User: Which surface of this archaeal adenylate kinase does the nanobody cover?

Target: MEKILFTGPPGSGKGTQAKLLKKYGYIHLSSGDLIRNSKDSVIVDYRENGGYVKGKFLLDELIFKMLNEEISKFPENSKGYILDGFVRNIKQAKDAKKRRLLDKVFYFIINKNTSIERRMKRKEERTDDKPESMESRLEVYKKETEPILEYLKENFEFYSVDASHTIEEIHKEVKRILKLD

Starting nanobody: DVQLVESGGGLVQPGGSLRLSCAYSGSTSGIDKMDWYRQAPGKERELVAGIWFGYKGRADSTNYADSVKGRFTISRDSAKNTVYLQMNSLKPEDTAVYYCNARVITGFLVDYYWGQGTQVTVSS

Predicted starting complex, target first:
């Protein structure tokens, strides 16, 4: 069973790429889907209070527990799974290593123009989607992400995927790395 | 900035071999992948072979276009900052300008650098 993390900045299209792999037998595990569909009283309370995070560490541990429970339901002969929206801090990266939740990391990278263009075309225009706001978001992401990426590169099989191409071209590259077709 | 210097092109008979070299220099710590592309007259530039640089001693990973599998081999000598393309069993259809390309990652952003190209001509 292949244990895959898709990671990258917002607007990189990693969720779309994860969904395209479902026809090859990969199960897409989205943190958003787990939160939306949970009947756990803590998660329901989090959802109903507009996503307000009180006791942030407790919420993270509960999501990780739910992820483990979902994985434990998979048949032994499952092709694998793709984690999307998980491993958002160094503690989660270390826990994923300790718990053997990952083998491969796909890091979706984009060029500066592609990131701006995709935000301007895909979403309704907002002030926080302007190029000036984008530069601020990039600096914040860079500072928060750098320790996580270095750890991921050192501890897992790591592939960078250029998400500036068409959905079809990106899917081709991902398939080649996974040796599908 | 990354600088790429290609060499090893030339005229060769069908069935012959050539080895292309691409020396890279400058700000090279961000290179995560290098590729060979080719462009024949009247055709679009196409990927020939690629090599992902293994992080801190991990093994490199490679891929190839279907048209060159089994005939071409991409490799890297990190001590010499050079990527090679060994081309065996050359065919007239392999005639093209061959370009070296480096992919450089800073954070989540990508930039590409290109060499000047080297001509490979396969003719009797």
């Amino acid at each position: 069973m292949e244990k895959i993390l898709f990671t990258g900045p917002p607007g990189s299209g990693k969720g779309t790429q994860a969904k395209l792999l479902k026809k090859y037998g990969y199960i897409h595990l989205s943190s958003g889907d787990l939160i939306r569909n949970s009947k756990d009283s803590v998660i329901v309370d989090y959802r109903e209070n507009g996503g307000y995070v009180k006791g942030k560490f407790l919420l993270d541990e509960l999501i990780f527990k739910m992820l483990n429970e979902e994985i434990s339901k998979f048949p032994e002969n499952s092709k694998g799974y793709i984690l999307d929206g998980f491993v958002r801090n160094i503690k989660q990266a270390k826990d994923a290593k300790k718990r053997r939740l990952l083998d491969k990391v796909f890091y979706f990278i984009i060029n500066k123009n592609t990131s701006i263009e995709r935000r301007m075309k895909r979403k309704e225009e907002r002030t926080d989607d302007k190029p000036e706001s984008m530069e601020s978001r990039l600096e914040v992401y860079k500072k928060e992400t750098e320790p996580i990426l270095e750890y991921l590169k050192e501890n897992f099989e790591f592939y960078s995927v250029d998400a500036s191409h068409t959905i079809e071209e990106i899917h081709k590259e991902v398939k080649r790395i996974l040796k599908l077709d | 900035d990354v600088q790429l210097v290609e060499s090893g092109g030339g005229l060769v008979q069908p069935g012959g071999s050539l080895r292309l070299s691409c020396a890279y220099s400058g700000s090279t710590s961000g290179i995560d992948k290098m590729d060979w592309y080719r462009q024949a007259p009247g055709k679009e530039r196409e990927l020939v072979a690629g090599i992902w640089f293994g992080y801190k001693g991990r093994a490199d990973s490679t891929n190839y276009a279907d048209s060159v599998k089994g005939r071409f081999t991409i490799s890297r000598d990190s001590a010499k900052n050079t990527v090679y393309l060994q081309m065996n069993s050359l065919k007239p259809e392999d005639t093209a300008v061959y370009y070296c390309n480096a992919r450089v990652i800073t954070g989540f952003l990508v930039d590409y650098y290109w060499g000047q190209g080297t001509q490979v001509t396969v003719s009797s």

Expert: It covers the target's strand residues I109 and Y159 to D162, along with nearby helices bearing L138, Y141, K153, E154, E173 and I177. CDR2 and CDR3 supply most of the contacts. Numbering runs sequentially along each chain rather than by an antibody scheme. All structures and binding effects here are computed, not measured.

Each variant carries one or more substitutions in the nanobody and is compared with the reference, the best design so far.

User: What happens with D32Y in CDR1 and L109H in CDR3?

Expert: The pair is predicted to impair binding. Binder D32 only grazes target S160, while binder L109 rests against target I110 and L138. The variant has no reliable modeled placement. Histidine may suit those hydrophobic neighbors poorly, but either substitution could be responsible.

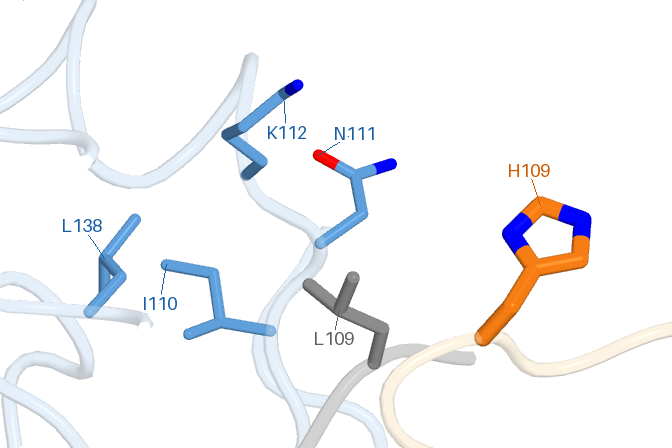
L109H near target I110 and L138, with the old side chain gray, the new one orange and target residues blue. Throughout, dashed lines are the polar contacts of just the one model drawn; the text counts only contacts that most of the models share.

User: What about R103F and Y112F, both in CDR3?

Expert: Predicted affinity is far lower. Binder R103 forms a salt bridge with target E173 and a hydrogen bond to the backbone of target S160, while binder Y112 hydrogen-bonds to target D162. Phenylalanine side chains can supply none of these, which may explain why the complex becomes uncertain.

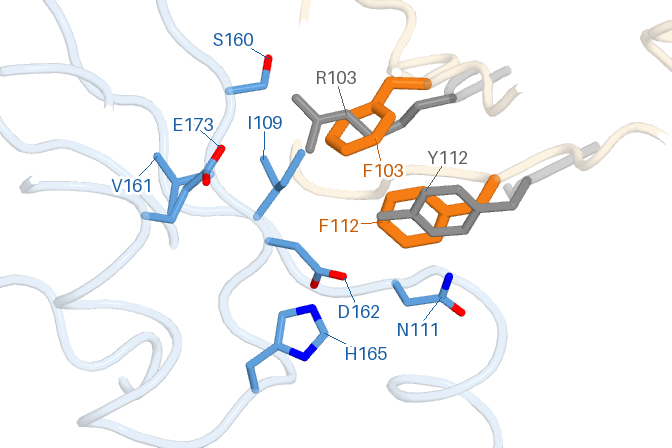
R103F and Y112F beside target S160, D162 and E173.

User: And Y55T in CDR2 with F108Y in CDR3?

Expert: This variant ranks better and becomes the reference. Binder Y55 lies against target K153 and E154, whereas the smaller threonine hydrogen-bonds to the K153 backbone. Binder Y108 keeps the phenylalanine's contacts with target P9, L138 and Y141, adds K142, and bonds through its backbone to E146.

Elsewhere, binder D32 gains a salt bridge to target K153, binder W52 and R58 gain hydrogen bonds, and binder K56 loses its salt bridges to target E150 and E154. Neither substitution can be credited alone.

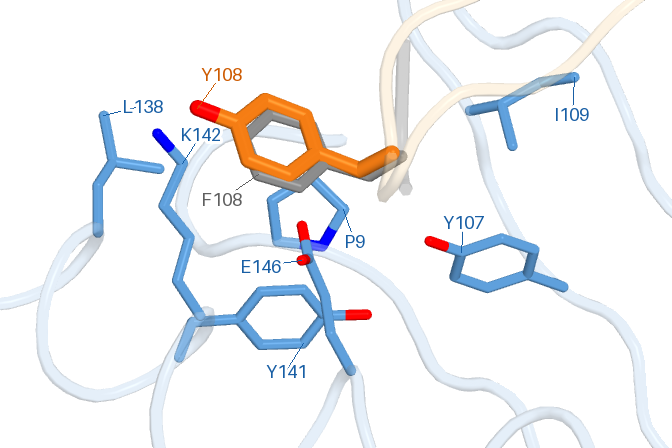
F108Y among target P9, L138, Y141, K142 and E146.

User: How does L109Y fare in CDR3?

Expert: Predicted affinity is about the same, so the reference stays. The leucine now touches target K112, and tyrosine adds target I110. Binder K56 regains its salt bridge to target E154, but binder Y108 loses contact with target K142. These shifts may offset one another.

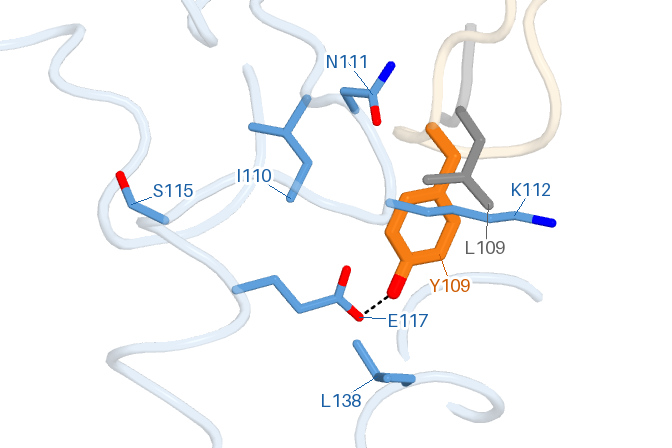
L109Y next to target I110 and K112.

User: What does G107L do in the same loop?

Expert: It is predicted to impair binding severely. The backbone of binder G107 hydrogen-bonds to target Y107, and with leucine the nanobody cannot be placed convincingly. Glycine allows close approach and unusual backbone angles, and the loop may need either.

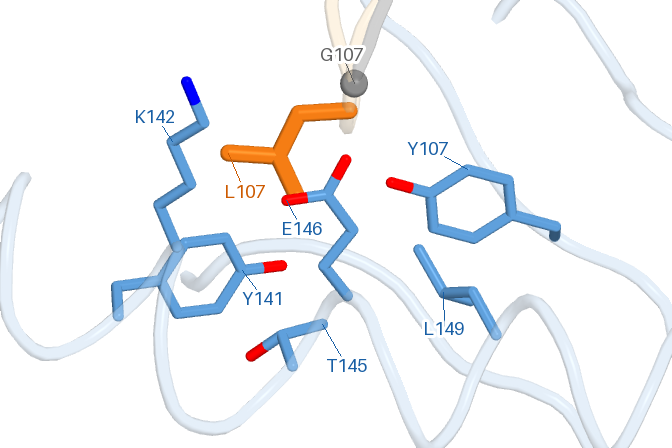
G107L near target Y107, Y141 and E146.

User: What about R58I in CDR2?

Expert: It ranks worse. Binder R58 lies along target E154, N155 and F156 and hydrogen-bonds to the F156 backbone. Isoleucine keeps only the E154 contact, and binder W52 also loses a hydrogen bond to target S160. A shorter, nonpolar side chain seems ill suited to this stretch of exposed backbone.

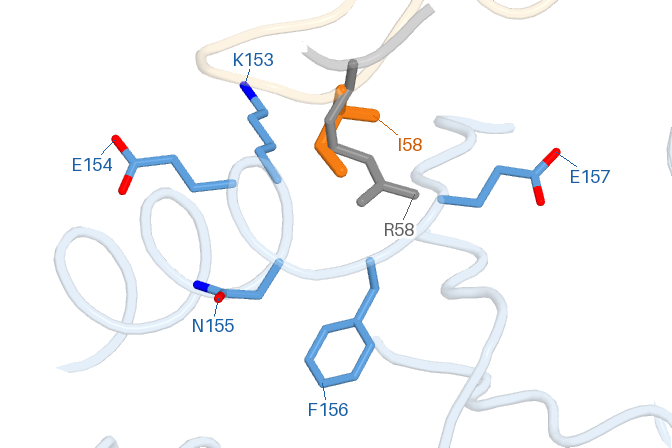
R58I beside target E154, N155 and F156.

User: How does Y108V in CDR3 compare?

Expert: Predicted affinity drops sharply. Binder Y108 reaches target P9, L138, Y141 and K142, while the valine variant yields no trustworthy arrangement. Valine is hydrophobic, but probably too short to fill that space, and its branching close to the backbone may constrain the loop.

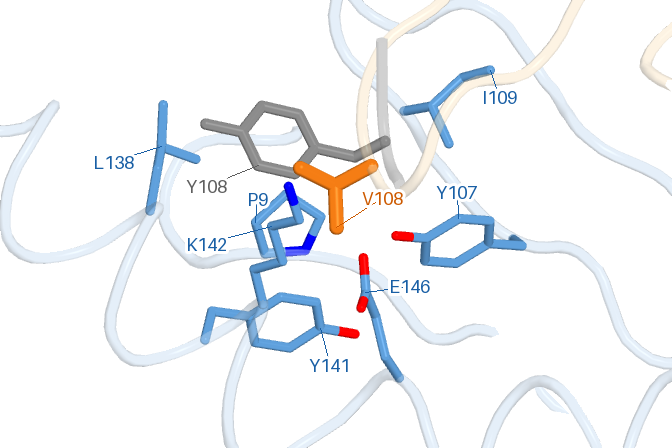
Y108V facing target P9, L138, Y141 and K142.

User: What if L109Y comes with Y112H, also in CDR3?

Expert: The variant ranks about level with the reference, which stays. Binder Y109 spreads over target I110, K112 and L138 and hydrogen-bonds to S115. Binder H112 preserves the tyrosine's hydrogen bond to target D162. Meanwhile, binder T55 loses its bond to target K153 and binder Y108 loses contact with target L138, so the added contacts come with losses.

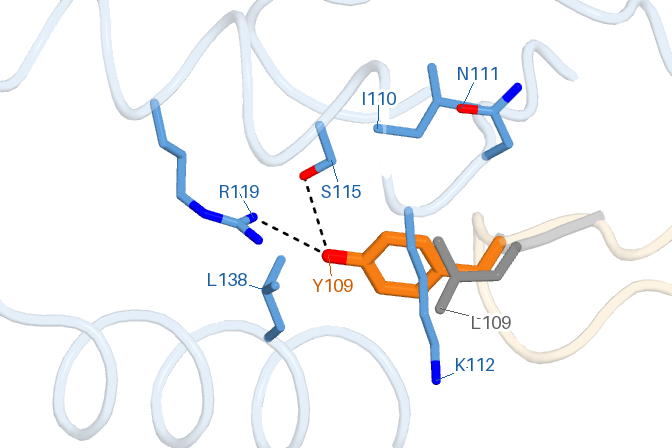
L109Y among target I110, K112, S115 and L138.

User: And W52R in CDR2?

Expert: That substitution is predicted to impair binding. Binder W52 rests on target Y159 and I177 and hydrogen-bonds to S160. Arginine keeps a bond to the S160 backbone and gains a salt bridge to target E173, but gives up the hydrophobic contacts and sits near the positive target R176. Binder D32 also loses its salt bridge to target K153. The new charge pair apparently cannot make up for these costs.

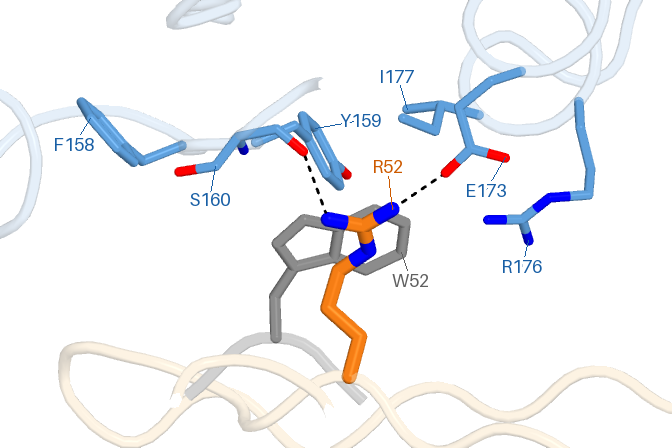
W52R near target Y159, E173, R176 and I177.

User: What does Y108M do in CDR3?

Expert: Predicted affinity is higher, and this variant becomes the reference. Methionine keeps the contacts with target L138 and Y141, though the tyrosine's other contacts and backbone hydrogen bonds disappear. Elsewhere, binder R58 bonds to the backbone of target N155, the backbone of binder T62 bonds to target K179, and binder I105 meets target S160, while binder D32 and W52 lose polar contacts.

The local contacts alone don't explain the gain. A long, flexible side chain may fill the hydrophobic patch while letting the rest of the nanobody settle differently.

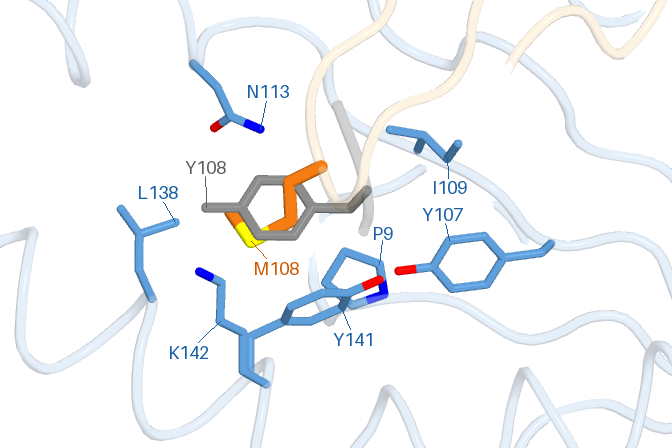
Y108M beside target L138 and Y141.

User: How about K56A in CDR2 with R103T in CDR3?

Expert: Together they rank far worse, and the modeled complex is unreliable. Alanine shortens binder K56, which touches target E154. Threonine lacks the charge and reach that binder R103 uses at target E173 and the S160 backbone. Losing the arginine is a plausible cause, though it is not isolated here.

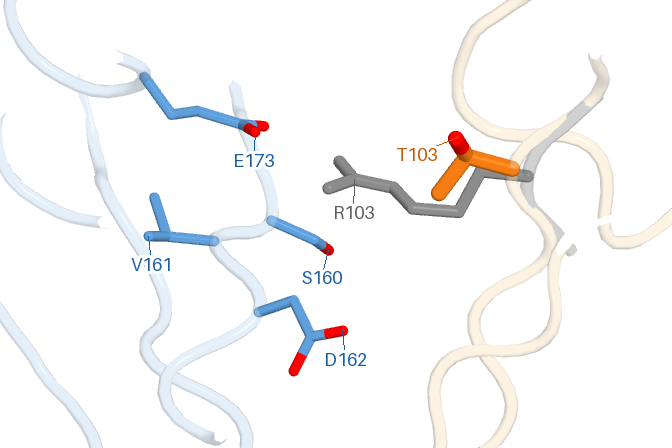
R103T near target S160 and E173, with the variant laid onto the earlier design's pose.

User: What happens with W52N in CDR2?

Expert: It is predicted to impair binding greatly. In this reference, binder W52 covers target Y159 and I177, and with asparagine no dependable binding mode emerges. A small polar amide probably cannot replace the broad ring surface against these residues.

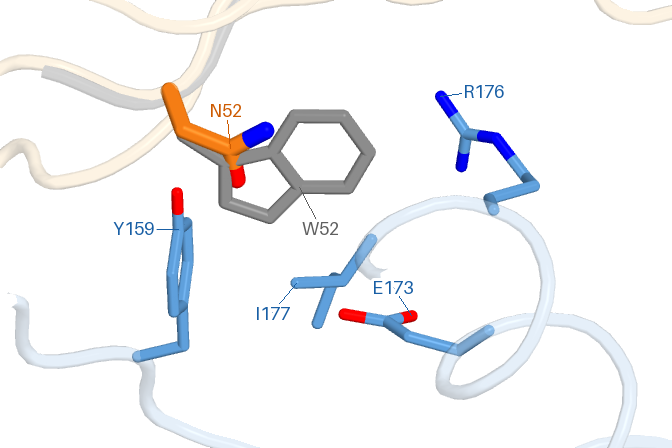
W52N near target Y159 and I177, with the variant laid onto the earlier design's pose.

User: And W52Y at that position?

Expert: Tyrosine is predicted to improve binding, making this the new reference. It keeps the tryptophan's contacts with target Y159 and I177 and adds a hydrogen bond to target E173. Arginine also reaches E173, but loses those contacts, so the advantage likely comes from pairing an aromatic ring with an uncharged hydrogen-bond donor.

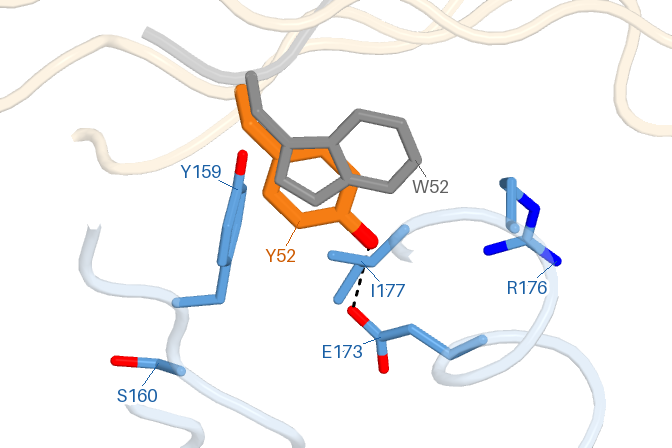
W52Y among target Y159, E173 and I177.

User: What about R103F with L109T in CDR3?

Expert: Predicted affinity is much lower. Binder F103 touches target S160 and D162, without the arginine's hydrogen bond or its salt bridge to target E173. Binder position 109 makes only glancing contact before and after.

The nanobody shifts, with binder K33 now pairing with target E173, while binder R58 and V110 lose hydrogen bonds to target K153 and N111. Every variant lacking R103 ranks far worse, which suggests it is an anchor, although each also carries another substitution.

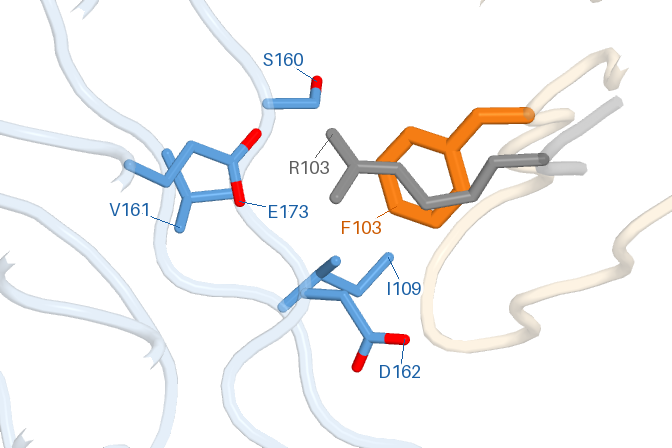
R103F beside target S160, D162 and E173.

User: How does V110K fare in CDR3?

Expert: It ranks far worse. Binder V110 nestles against target I109, N111 and D162, and its backbone hydrogen-bonds to N111. Lysine might seem a match for the acidic D162, but the resulting placement is uncertain. A long, charged side chain may not fit where the compact valine sits.

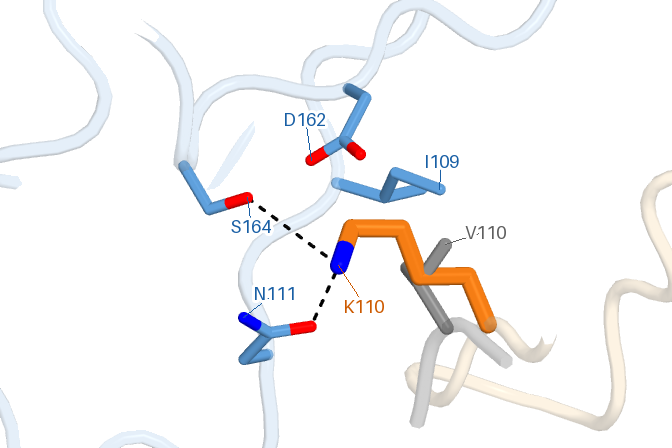
V110K near target I109, N111 and D162.

User: What does R58L do in CDR2?

Expert: Leucine is predicted to impair binding heavily. In this reference, binder R58 hydrogen-bonds to the backbone of target K153, E154 and N155 and lies against N155 and F156. Leucine only brushes target K153, F156 and E157. As with isoleucine, the likely problem is that its side chain offers no donors to the carbonyls at this helix end.

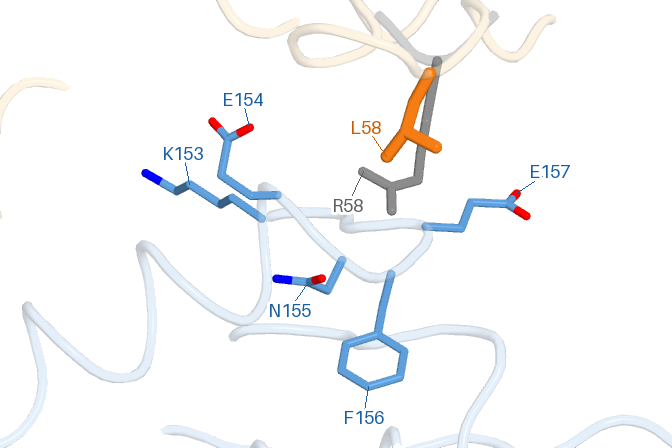
R58L along target K153 to E157.

User: And Y52R with T55R, both in CDR2?

Expert: Predicted affinity falls steeply, and the complex cannot be modeled with confidence. The pair removes the ring of binder Y52 from target Y159 and I177 and replaces binder T55, which bonds to the backbone of target K153. The arginines could also face repulsion from target R176 and K153. Arginine alone at position 52 ranks worse in an earlier reference, but the share due to T55R is unknown.

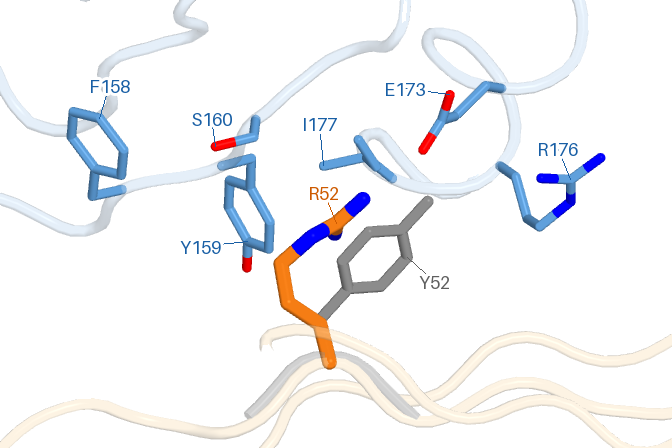
Y52R near target Y159, R176 and I177, with the variant laid onto the earlier design's pose.

User: What about I105R in CDR3?

Expert: This variant ranks much worse. Binder I105 sits against target I109 and S160, and the arginine version finds no credible placement. A bulky positive group is probably hard to accommodate at this partly hydrophobic spot, with target K153 nearby.

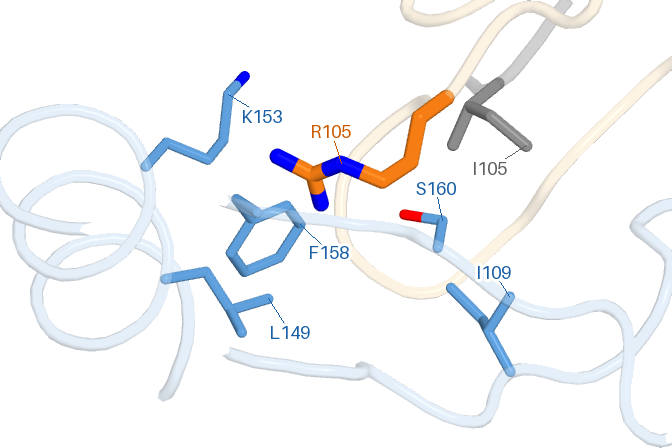
I105R near target I109, K153 and S160.

User: Which design comes out best overall?

Expert: It is the reference established by W52Y, which differs from the start by W52Y, Y55T and F108M. It ranks far better than the starting nanobody, and its predicted interface is confident.

Final nanobody: DVQLVESGGGLVQPGGSLRLSCAYSGSTSGIDKMDWYRQAPGKERELVAGIYFGTKGRADSTNYADSVKGRFTISRDSAKNTVYLQMNSLKPEDTAVYYCNARVITGMLVDYYWGQGTQVTVSS

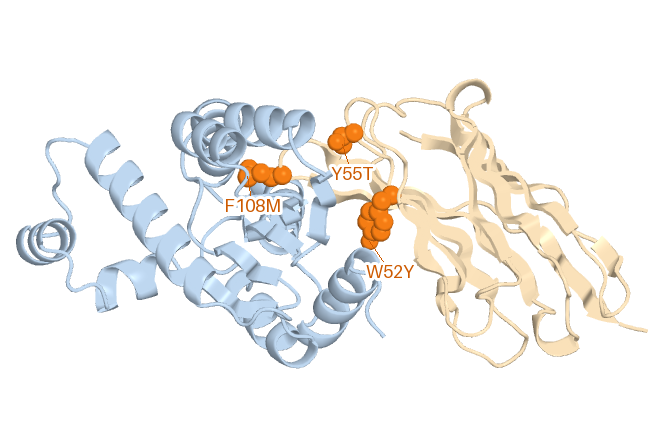
The whole final complex, with the target pale blue, the binder pale orange and the side chains that differ from the start as orange spheres.

User: What does this target want from a binder?

Expert: In CDR2, the predictions favor an aromatic residue at binder position 52 against target Y159 and I177, with tyrosine also reaching E173. They favor arginine at binder position 58 for the target backbone around K153 to N155. Binder T55 bonds there too, though its benefit is not isolated.

In CDR3, they favor keeping binder R103 for target E173 and S160, glycine at binder position 107, and the hydrophobic binder I105 and V110 against target I109. Binder position 108 suits a long hydrophobic side chain against target L138 and Y141, with methionine ranking best among those tried. Binder position 109 accepts leucine or tyrosine, and tyrosine or histidine at binder position 112 can bond to target D162.

The predictions argue against arginine or asparagine at binder position 52, aliphatic replacements for R58, a bulky residue at 107, a short branched one at 108, and positive charges at 105 or 110. A nearby acidic residue on the target is not reason enough to trade a hydrophobic contact for a charge.